# Designing an antibody Fv against a DUF721 domain-containing protein from Sphaerotilaceae

Target sequence: MPAPTPIADALRGHNALNRLGQGLQDARRRFEAIAPALPAALAAQLQPGQVDDDGWTLMAANSAVAAKLRQLLPRLEERLHKADLHPARIRVRLLQR

Starting Fv, with heavy (H:) and light (L:) chains each numbered sequentially: VH: DVQLQESGPGLVKPSQSLSLTCTVTGYSITNINNFNWIRQFPGNKLEWMGYINQIGVTRYNPSLKSRISITRDTSKNQFFLQLNSVTTEDTATYYCAIDPENTFYWGQGTLVTVSA VL: DIVLTQSPTIMSVSPGEKVTLTCSASSSVNSDYLYWYQQKPGSSPKVWIYSASKLASGVPARFSGSGSGTSYSLTISSMEAEDAASYFCLQQYQIPLTFGGGTKLELK

Structure prediction before any mutation:
Amino acid sequence: MPAPTPIADALRGHNALNRLGQGLQDARRRFEAIAPALPAALAAQLQPGQVDDDGWTLMAANSAVAAKLRQLLPRLEERLHKADLHPARIRVRLLQR
Amino acid sequence: DVQLQESGPGLVKPSQSLSLTCTVTGYSITNINNFNWIRQFPGNKLEWMGYINQIGVTRYNPSLKSRISITRDTSKNQFFLQLNSVTTEDTATYYCAIDPENTFYWGQGTLVTVSA
Amino acid sequence: DIVLTQSPTIMSVSPGEKVTLTCSASSSVNSDYLYWYQQKPGSSPKVWIYSASKLASGVPARFSGSGSGTSYSLTISSMEAEDAASYFCLQQYQIPLTFGGGTKLELK
């Protein structure tokens, strides 16, 4: 079994760190785009999650927050679309403690 | 228990910058919340200044325009206020505040006097 | 900006009397995001009522809150000495967050 070269290991580690940093920046950009359409207190109970090829995950602190968030999704997804942040789909999940 | 403590210089000269630290214990600033700065003027009027949230997103009171900056250091569990170009009208008691699970926690407040 | 106006600015009330404090908003606020704070001299503000009508932990049952849209109130069914404080409303609906000017409640 051939061992990976040190350069290949270094490149894989660098790519993983780069993807993590880009994921945080993506979440920040998306949250900033939707924040004006959220009541301020509601925004305080949301945890932005990762973006993948199918959309963006927003985690709600509890089921009541999730229900309020789901009512706003069309407006939030429109804001992402207008900000050229694709995919503009939002998935709502409950925050795991 | 969750506790917040403001710290920083109590006296600042006009045209300089006001810098304050909020040290949070019992709650991680990477956990879901908005981490706010609020000030109370002589005469008791309260003004929300802005917040930084758990992923570093900031929102500011437009009345403070580009004078305000809120930043954080997650390794120290601290968040910071910087207010530039202060005048005597910035004399106030400055509070940091968070709202985990509808239980609001405010620091004790720190008086900052802006005087020549 | 949503301007919150509280009246009266100062109110003196005898023990046992009913107290009603008002908070008027310049534009509609969703009541879920309307709060009341109590502040005693030398202390930081403490949340007293949230979502317009829900009492914060430890708040005596003699307190209640009501209202919607642009008109909100805080009521004390029977004034007690410990209730003497300043009361502020706050909206967390629209940025910037705004407080009312406060009502100082004094014991007569």
């Amino acid at each position: 079994m051939p061992a990976p070269t040190p350069i290949a290991d270094a490149l894989r580690g660098h790519n993983a760190l780069n993807r993590l940093g880009q994921g945080l920046q993506d979440a920040r950009r998306r949250f900033e785009a939707i924040a004006p359409a959220l009541p301020a207190a509601l925004a305080a109970q949301l945890q932005p999650g990762q973006v993948d090829d199918d959309g963006w995950t927003l985690m709600a602190a509890n089921s009541a927050v999730a229900a309020k968030l789901r009512q706003l999704l069309p407006r939030l997804e429109e804001r992402l679309h207008k900000a050229d942040l694709h995919p503009a789909r939002i998935r709502v999940r409950l925050l795991q403690r | 228990d969750v506790q917040l403590q403001e710290s920083g210089p109590g006296l600042v000269k006009p045209s300089q910058s006001l810098s304050l630290t909020c040290t949070v214990t019992g709650y991680s600033i990477t956990n879901i919340n908005n981490f706010n700065w609020i000030r109370q003027f002589p005469g008791n009027k309260l003004e929300w200044m802005g917040y930084i949230n758990q992923i570093g997103v900031t929102r500011y009171n437009p009345s403070l325009k580009s004078r305000i900056s809120i930043t954080r250091d997650t390794s120290k569990n601290q968040f910071f206020l910087q207010l530039n170009s202060v005048t005597t009208e910035d004399t106030a008691t400055y509070y940091c505040a968070i709202d985990p699970e509808n239980t609001f926690y405010w620091g004790q407040g720190t008086l900052v006097t802006v005087s020549a | 900006d949503i301007v919150l106006t509280q009246s009266p600015t100062i109110m003196s009330v005898s023990p046992g009397e009913k107290v009603t404090l008002t908070c008027s908003a310049s534009s509609s606020v969703n009541s879920d995001y309307l709060y009341w704070y109590q502040q005693k001299p030398g202390s930081s503000p403490k949340v007293w009522i949230y979502s317009a009508s829900k009492l914060a932990s430890g708040v005596p049952a003699r307190f209640s809150g009501s209202g919607s849209g642009t008109s909100y109130s805080l009521t004390i069914s029977s004034m007690e000495a410990e209730d003497a404080a300043s009361y502020f409303c706050l909206q967390q609906y629209q940025i910037p967050l705004t407080f009312g000017g406060g009502t100082k409640l004094e014991l007569k």

All structures and binding effects here are computed, and only experiments could confirm them.

## H:Asp99Gln

H:Asp99, in CDR-H3, makes no lasting contact with the target. What happens when it becomes a neutral glutamine?

Result: A predicted gain makes this variant the parent, the design on which further mutations are tried. H:Gln99 only grazes target Ala44, while H:Arg59 gains a hydrogen bond to the backbone of target Ala35. Removing a charge near a nonpolar part of the target may help.

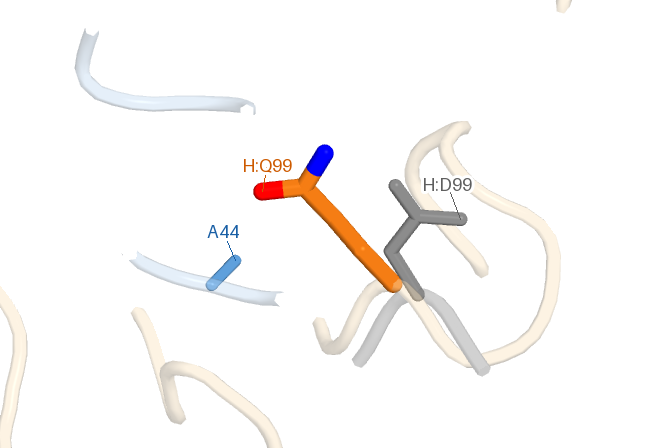
H:Asp99Gln beside target Ala44, with the old side chain gray, the new one orange and the target blue. The close-ups each come from a single predicted structure, whose polar contacts are dashed; the text counts only contacts that most of the models share.

## H:Asn102Gly and L:Asp32Ala

H:Asn102 in CDR-H3 hydrogen-bonds to and rests against target Gln45. L:Asp32 in CDR-L1 forms a salt bridge with target Lys68. How does the design fare with both trimmed?

Result: The predicted loss is large, and the parent stays. No reliable binding pose emerges. Neither glycine nor alanine can make these polar side-chain interactions, but either mutation could be responsible.

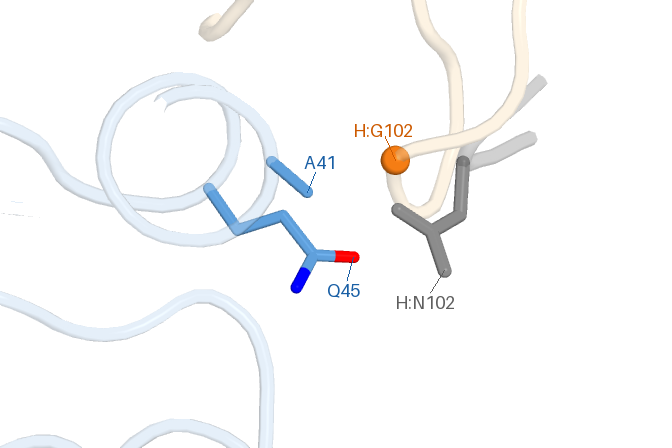
H:Asn102Gly with target Ala41 and Gln45.

## L:Tyr33Asn and L:Tyr35Met

In CDR-L1, L:Tyr33 lies against target Pro39 and Ala41, while L:Tyr35 only brushes that alanine. What follows from replacing both rings?

Result: The variant is dropped after a large predicted loss, with its placement uncertain. Aromatic rings stack well on proline, so losing L:Tyr33 is a plausible cause, though the mutations are not separated.

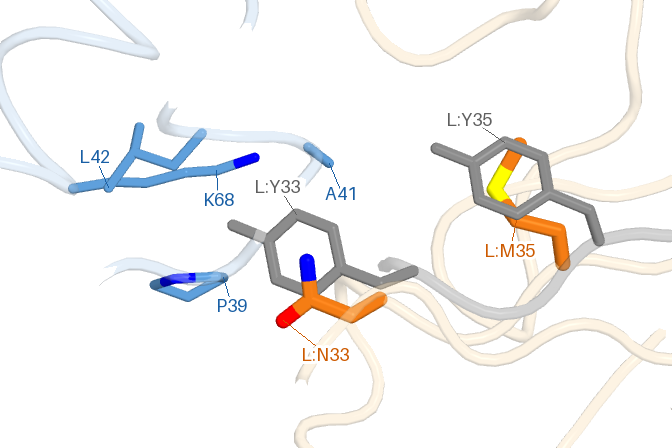
L:Tyr33Asn and L:Tyr35Met with target Pro39, Ala41, Leu42 and Lys68.

## L:Tyr33Met and L:Tyr93Ser

L:Tyr33 covers target Pro39 and Ala41. L:Tyr93 in CDR-L3 also touches Pro39, and its backbone hydrogen-bonds to that of target Ala40. How do methionine and serine compare?

Result: Another large predicted loss leaves the parent in place. The complex cannot be modelled with confidence. Removing both rings may leave target Pro39 poorly covered, although each mutation's share is unknown.

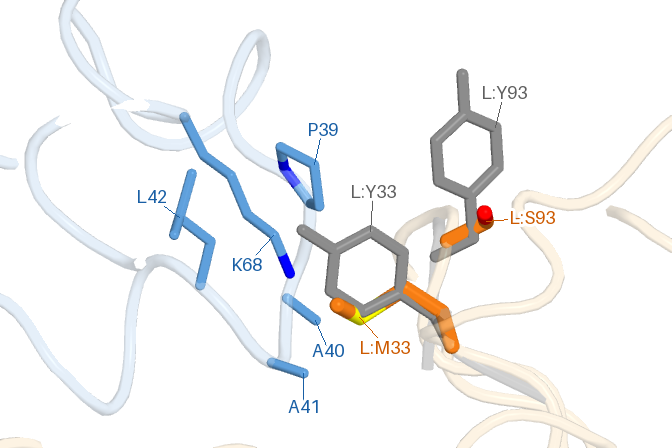
L:Tyr33Met and L:Tyr93Ser, overlaid on the parent's pose, with target Pro39, Ala40, Ala41, Leu42 and Lys68.

## H:Ile55Leu and H:Arg59Lys

In CDR-H2, H:Ile55 sits against target Arg28 and Pro48 and makes a backbone hydrogen bond to Arg28. H:Arg59 touches target Ala35 and bonds to its backbone. What do two conservative swaps do?

Result: They bring a large predicted loss and are discarded. No dependable pose is found. Leucine branches differently from isoleucine, and lysine lacks arginine's broad hydrogen-bonding tip, so either might disturb the fit.

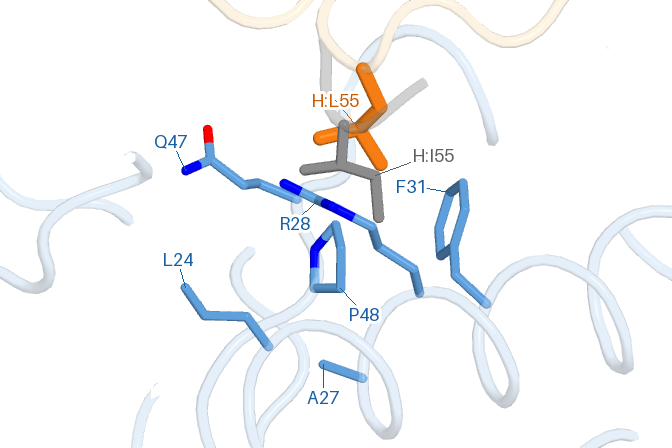
H:Ile55Leu with target Leu24, Ala27, Arg28, Phe31, Gln47 and Pro48.

## H:Glu101Gly and H:Phe104Ser

Neither of these CDR-H3 residues holds a steady target contact in the parent. What is the effect of making both smaller?

Result: The pair gives a predicted gain and is carried forward. H:Gly101 skims target Gln45, H:Ser104 still has no stable contact, and L:Tyr33 now reaches target Leu42. These modest changes explain little; the loop may simply settle more easily.

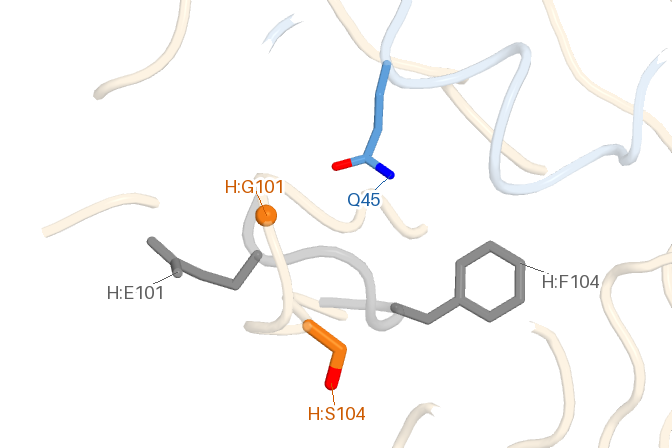
H:Glu101Gly and H:Phe104Ser with target Gln45.

## L:Gln92Asp

L:Gln92 in CDR-L3 makes backbone-to-backbone hydrogen bonds with target Ala40 and Ala41 and rests on the latter. How does a shorter, acidic residue perform?

Result: A large loss is predicted, so the parent is kept. L:Asp92 touches both alanines and bonds to the backbone of Ala41, and H:Asn34 gains a bond to the backbone of Ala40. However, L:Tyr33 leaves target Leu42, L:Tyr93 leaves Pro39 and L:Ile95 leaves Ala40. In this parent, the lost packing may outweigh the new bonds.

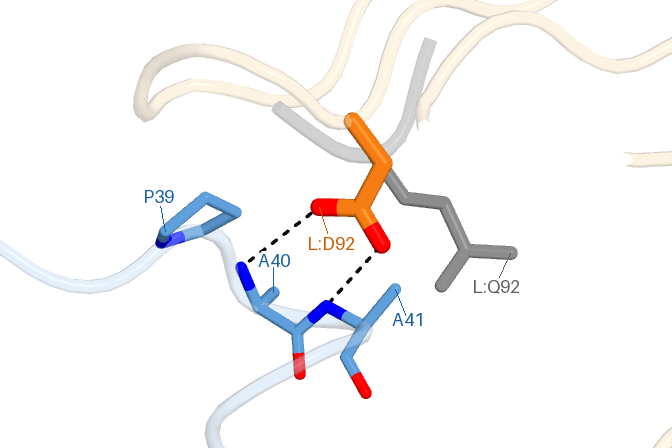
L:Gln92Asp with target Pro39, Ala40 and Ala41.

## L:Gln92Asp and L:Tyr93Asp

L:Gln92 bonds to the backbone of target Ala40 and Ala41; L:Tyr93 bonds to Ala40 and covers Pro39. What happens with neighboring aspartates?

Result: This variant is set aside with a large predicted loss and no trustworthy pose. L:Gln92Asp alone already costs heavily in this parent, and a second acid does not rescue it.

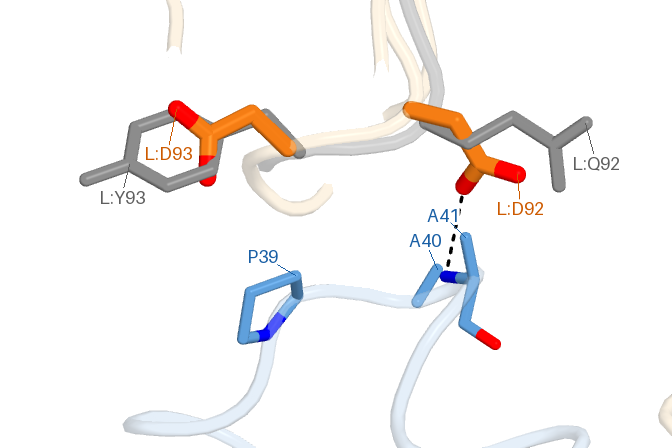
L:Gln92Asp and L:Tyr93Asp with target Pro39, Ala40 and Ala41.

## H:Asn53Ser and L:Ile95Ala

H:Asn53 in CDR-H2 lightly touches target Phe31, and L:Ile95 in CDR-L3 presses against target Ala40. How does shortening both affect the design?

Result: The parent stays, as the predicted loss is large. The binding arrangement becomes uncertain. Alanine offers less nonpolar surface than isoleucine, but serine could equally alter the shape of CDR-H2.

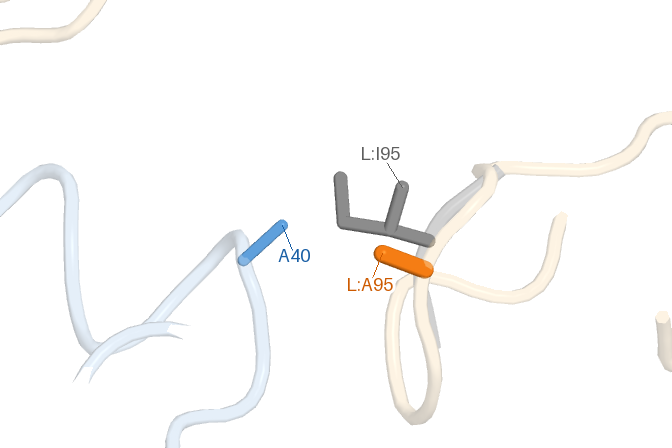
L:Ile95Ala with target Ala40.

## H:Ile32Leu

H:Ile32 in CDR-H1 nestles against target Gln45, Leu46, Gln47 and Leu95. What changes with its isomer?

Result: Leucine gives a predicted loss and is not kept. It retains the contacts with target Gln45, Leu46 and Gln47 but trades target Leu95 for Ala44. With size and hydrophobicity matched, isoleucine's branching close to the backbone probably fits this spot better.

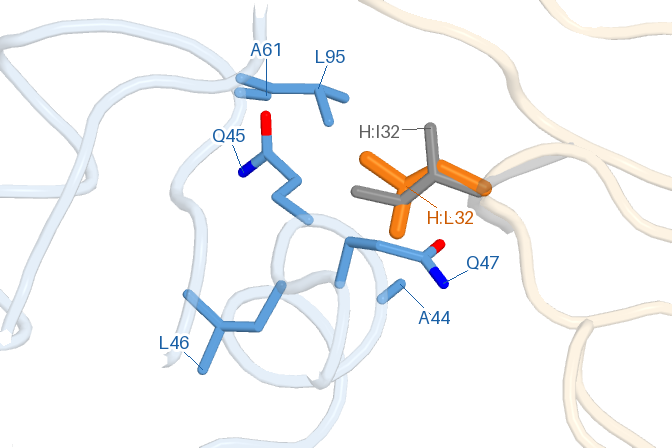
H:Ile32Leu with target Ala44, Gln45, Leu46, Gln47, Ala61 and Leu95.

## L:Tyr93Asp

L:Tyr93 lies on target Pro39 and shares a backbone hydrogen bond with Ala40. What does aspartate do here by itself?

Result: Predicted binding is essentially unchanged, and the parent stays. L:Asp93 only skirts target Leu38, Pro39 and Ala40. L:Tyr33 loses target Leu42, while H:Asn34 gains a bond to the backbone of target Ala40. The ring at L:93 appears dispensable, which points toward L:Tyr33Met as the likelier problem in the earlier pairing with L:Tyr93Ser.

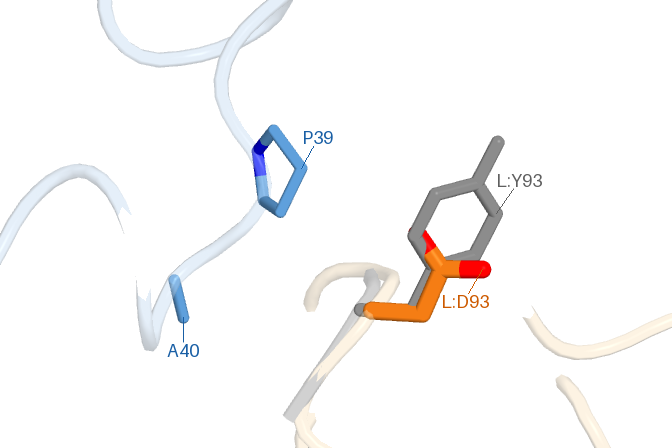
L:Tyr93Asp with target Pro39 and Ala40.

## L:Tyr33Gln and L:Ile95Tyr

L:Tyr33 spans target Pro39, Ala41 and Leu42, and L:Ile95 meets target Ala40. What comes of removing a ring at one position and adding one at the other?

Result: The outcome is a large predicted loss, and neither mutation is retained. No convincing pose is obtained. Every variant replacing L:Tyr33 has fared badly, suggesting that its ring matters, though each carries a second mutation.

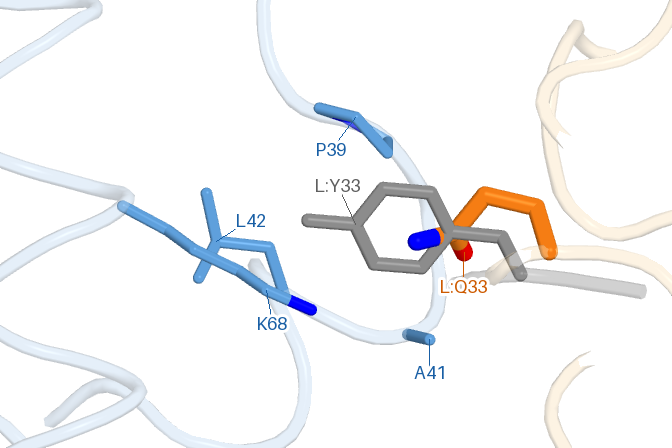
L:Tyr33Gln with target Pro39, Ala41, Leu42 and Lys68.

## H:Arg59Leu and L:Gln92Asp

H:Arg59 hydrogen-bonds to the backbone of target Ala35. L:Gln92 bonds to the backbone of target Ala40 and Ala41 and touches Ala41. How do leucine and aspartate behave together?

Result: With a predicted gain, this variant becomes the parent. H:Leu59 lies against target Ala35 and Pro36, while L:Asp92 touches Ala40 and Ala41 and bonds to the backbone of both. H:Ile32 adds target Ala44, and H:Asn34 and L:Leu97 engage Ala40. The packing lost with L:Gln92Asp alone is lost again.

Only H:Arg59Leu distinguishes this variant from that single mutant, so leucine makes the difference, probably by matching the nonpolar alanine and proline. Whether aspartate helps alongside it is untested.

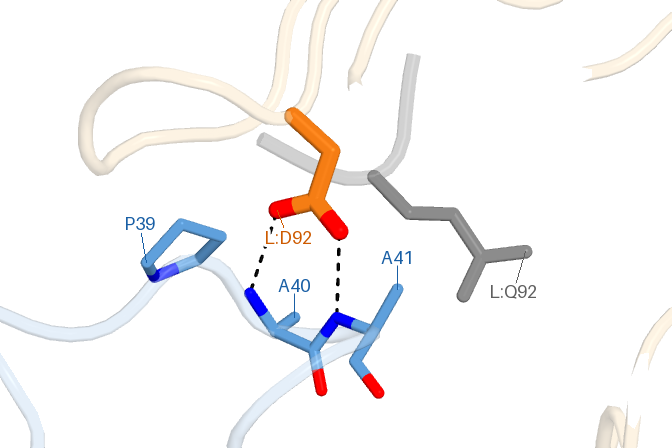
L:Gln92Asp with target Pro39, Ala40 and Ala41.

## L:Tyr35Arg

L:Tyr35 makes only glancing contact with target Ala41. What does a positive charge do here?

Result: There is no clear predicted change, so tyrosine stays. Arginine touches target Ala41 just as lightly, and H:Ile32 exchanges target Ala44 for Leu95. This position seems too peripheral for its chemistry to matter much.

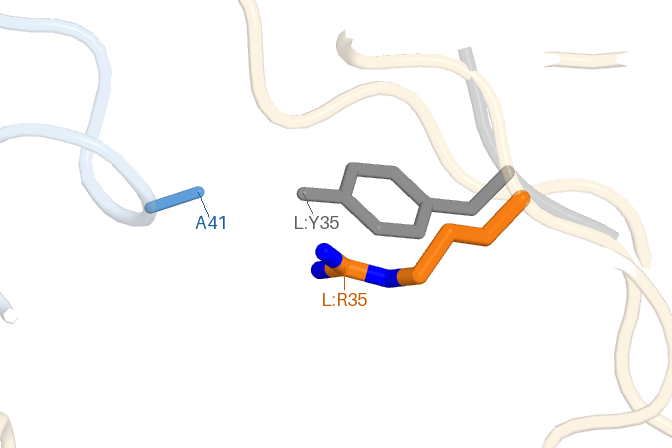
L:Tyr35Arg with target Ala41.

## H:Asn34Leu and L:Ile95Tyr

H:Asn34 in CDR-H1 bonds to the backbone of target Ala40 and touches Ala44. L:Ile95 now rests on target Pro36. How do leucine and tyrosine compare?

Result: A predicted gain establishes a new parent. H:Leu34 gives up the hydrogen bond but fits against target Ala40, Ala43 and Ala44, and L:Tyr95 keeps the Pro36 contact. Leucine plausibly suits this alanine-rich helix face and a ring suits proline, but neither can be credited alone. Tyrosine's acceptability here adds to the suspicion that L:Tyr33Gln spoiled their earlier pairing, although the parent differs.

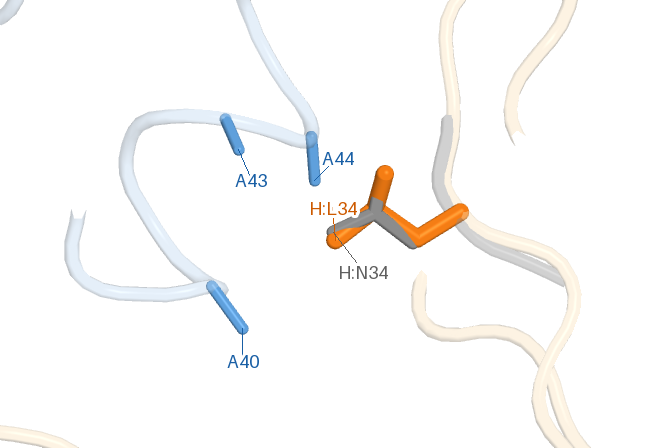
H:Asn34Leu with target Ala40, Ala43 and Ala44.

## L:Tyr35Asn and L:Leu97Ile

L:Tyr35 brushes target Ala41, and L:Leu97 in CDR-L3 sits against target Ala40. What follows from these two swaps?

Result: The prediction stays about level, and the parent is retained. L:Asn35 has no persistent contact, and L:Ile97 only grazes target Ala40. Neither original contact appears decisive.

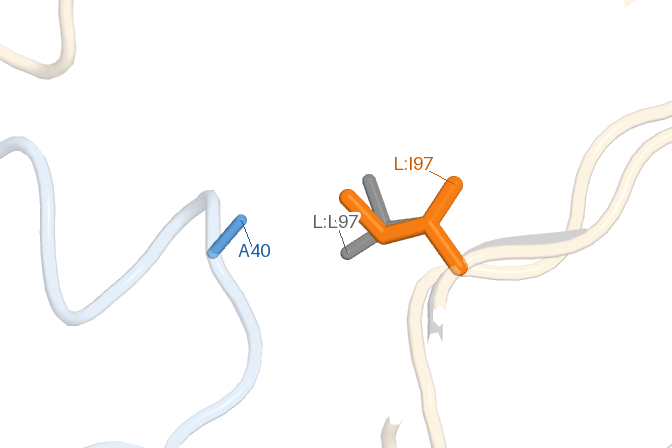
L:Leu97Ile with target Ala40.

## H:Asn33Ser and L:Tyr93Leu

H:Asn33 in CDR-H1 makes faint contact with target Ala44, as L:Tyr93 now does with target Pro39. What do serine and leucine change?

Result: Neither a gain nor a loss is predicted, and the parent stands. Both contacts remain faint, consistent with tolerant edge positions. L:Asp92 loses target Pro39 and now bonds to the Ala40 backbone through its own backbone.

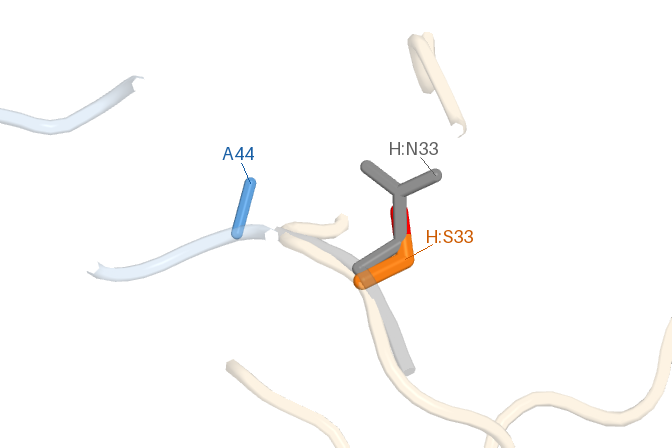
H:Asn33Ser with target Ala44.

## The final design

The best design carries H:Asn34Leu, H:Arg59Leu, H:Asp99Gln, H:Glu101Gly, H:Phe104Ser, L:Gln92Asp and L:Ile95Tyr. It shows a large predicted gain over the start, with a confidently modelled interface.

Final sequence: VH: DVQLQESGPGLVKPSQSLSLTCTVTGYSITNINLFNWIRQFPGNKLEWMGYINQIGVTLYNPSLKSRISITRDTSKNQFFLQLNSVTTEDTATYYCAIQPGNTSYWGQGTLVTVSA VL: DIVLTQSPTIMSVSPGEKVTLTCSASSSVNSDYLYWYQQKPGSSPKVWIYSASKLASGVPARFSGSGSGTSYSLTISSMEAEDAASYFCLQDYQYPLTFGGGTKLELK

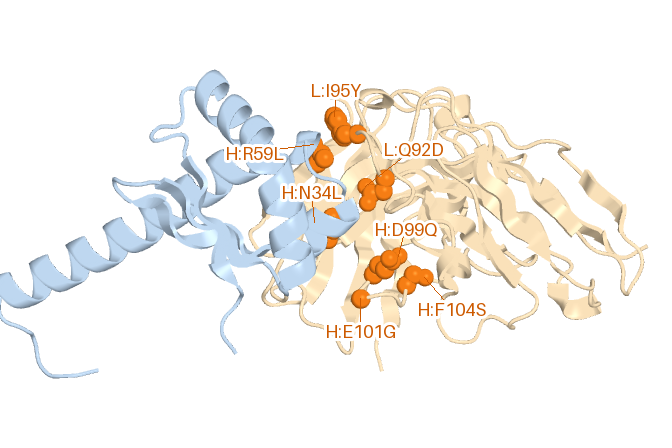
The final complex, with the target pale blue, the binder pale orange and side chains that differ from the start as orange spheres.

## What this target wants from a binder

The predictions favor nonpolar side chains over the target's alanines and prolines: H:Leu34 on Ala40, Ala43 and Ala44, H:Leu59 on Ala35 and Pro36, L:Tyr95 on Pro36, L:Tyr33 on Pro39 and L:Leu97 on Ala40. Branched residues cover the adjoining surface, with H:Ile32 on target Gln45 to Gln47 and Leu95, H:Ile55 on target Arg28 and Pro48, and H:Val57 on target Arg28, Phe31 and Glu32.

Polar groups in the model have specific partners. H:Gln54 bonds to target Gln47 and the Leu46 backbone, L:Asp32 pairs with target Lys68, and L:Asp92 bonds to the backbone of target Ala40 and Ala41. In CDR-H3, the predictions prefer neutral H:Gln99 and the small H:Gly101 and H:Ser104 pair. L:35, L:93 and H:33 appear tolerant.

The predictions argue against leucine at H:32 and against L:Asp92 while H:59 is still arginine. Less certainly, because the evidence comes from paired mutations, they discourage replacing L:Tyr33, altering H:Ile55, shrinking H:53 or L:95, and stripping the polar side chains from H:102 and L:32.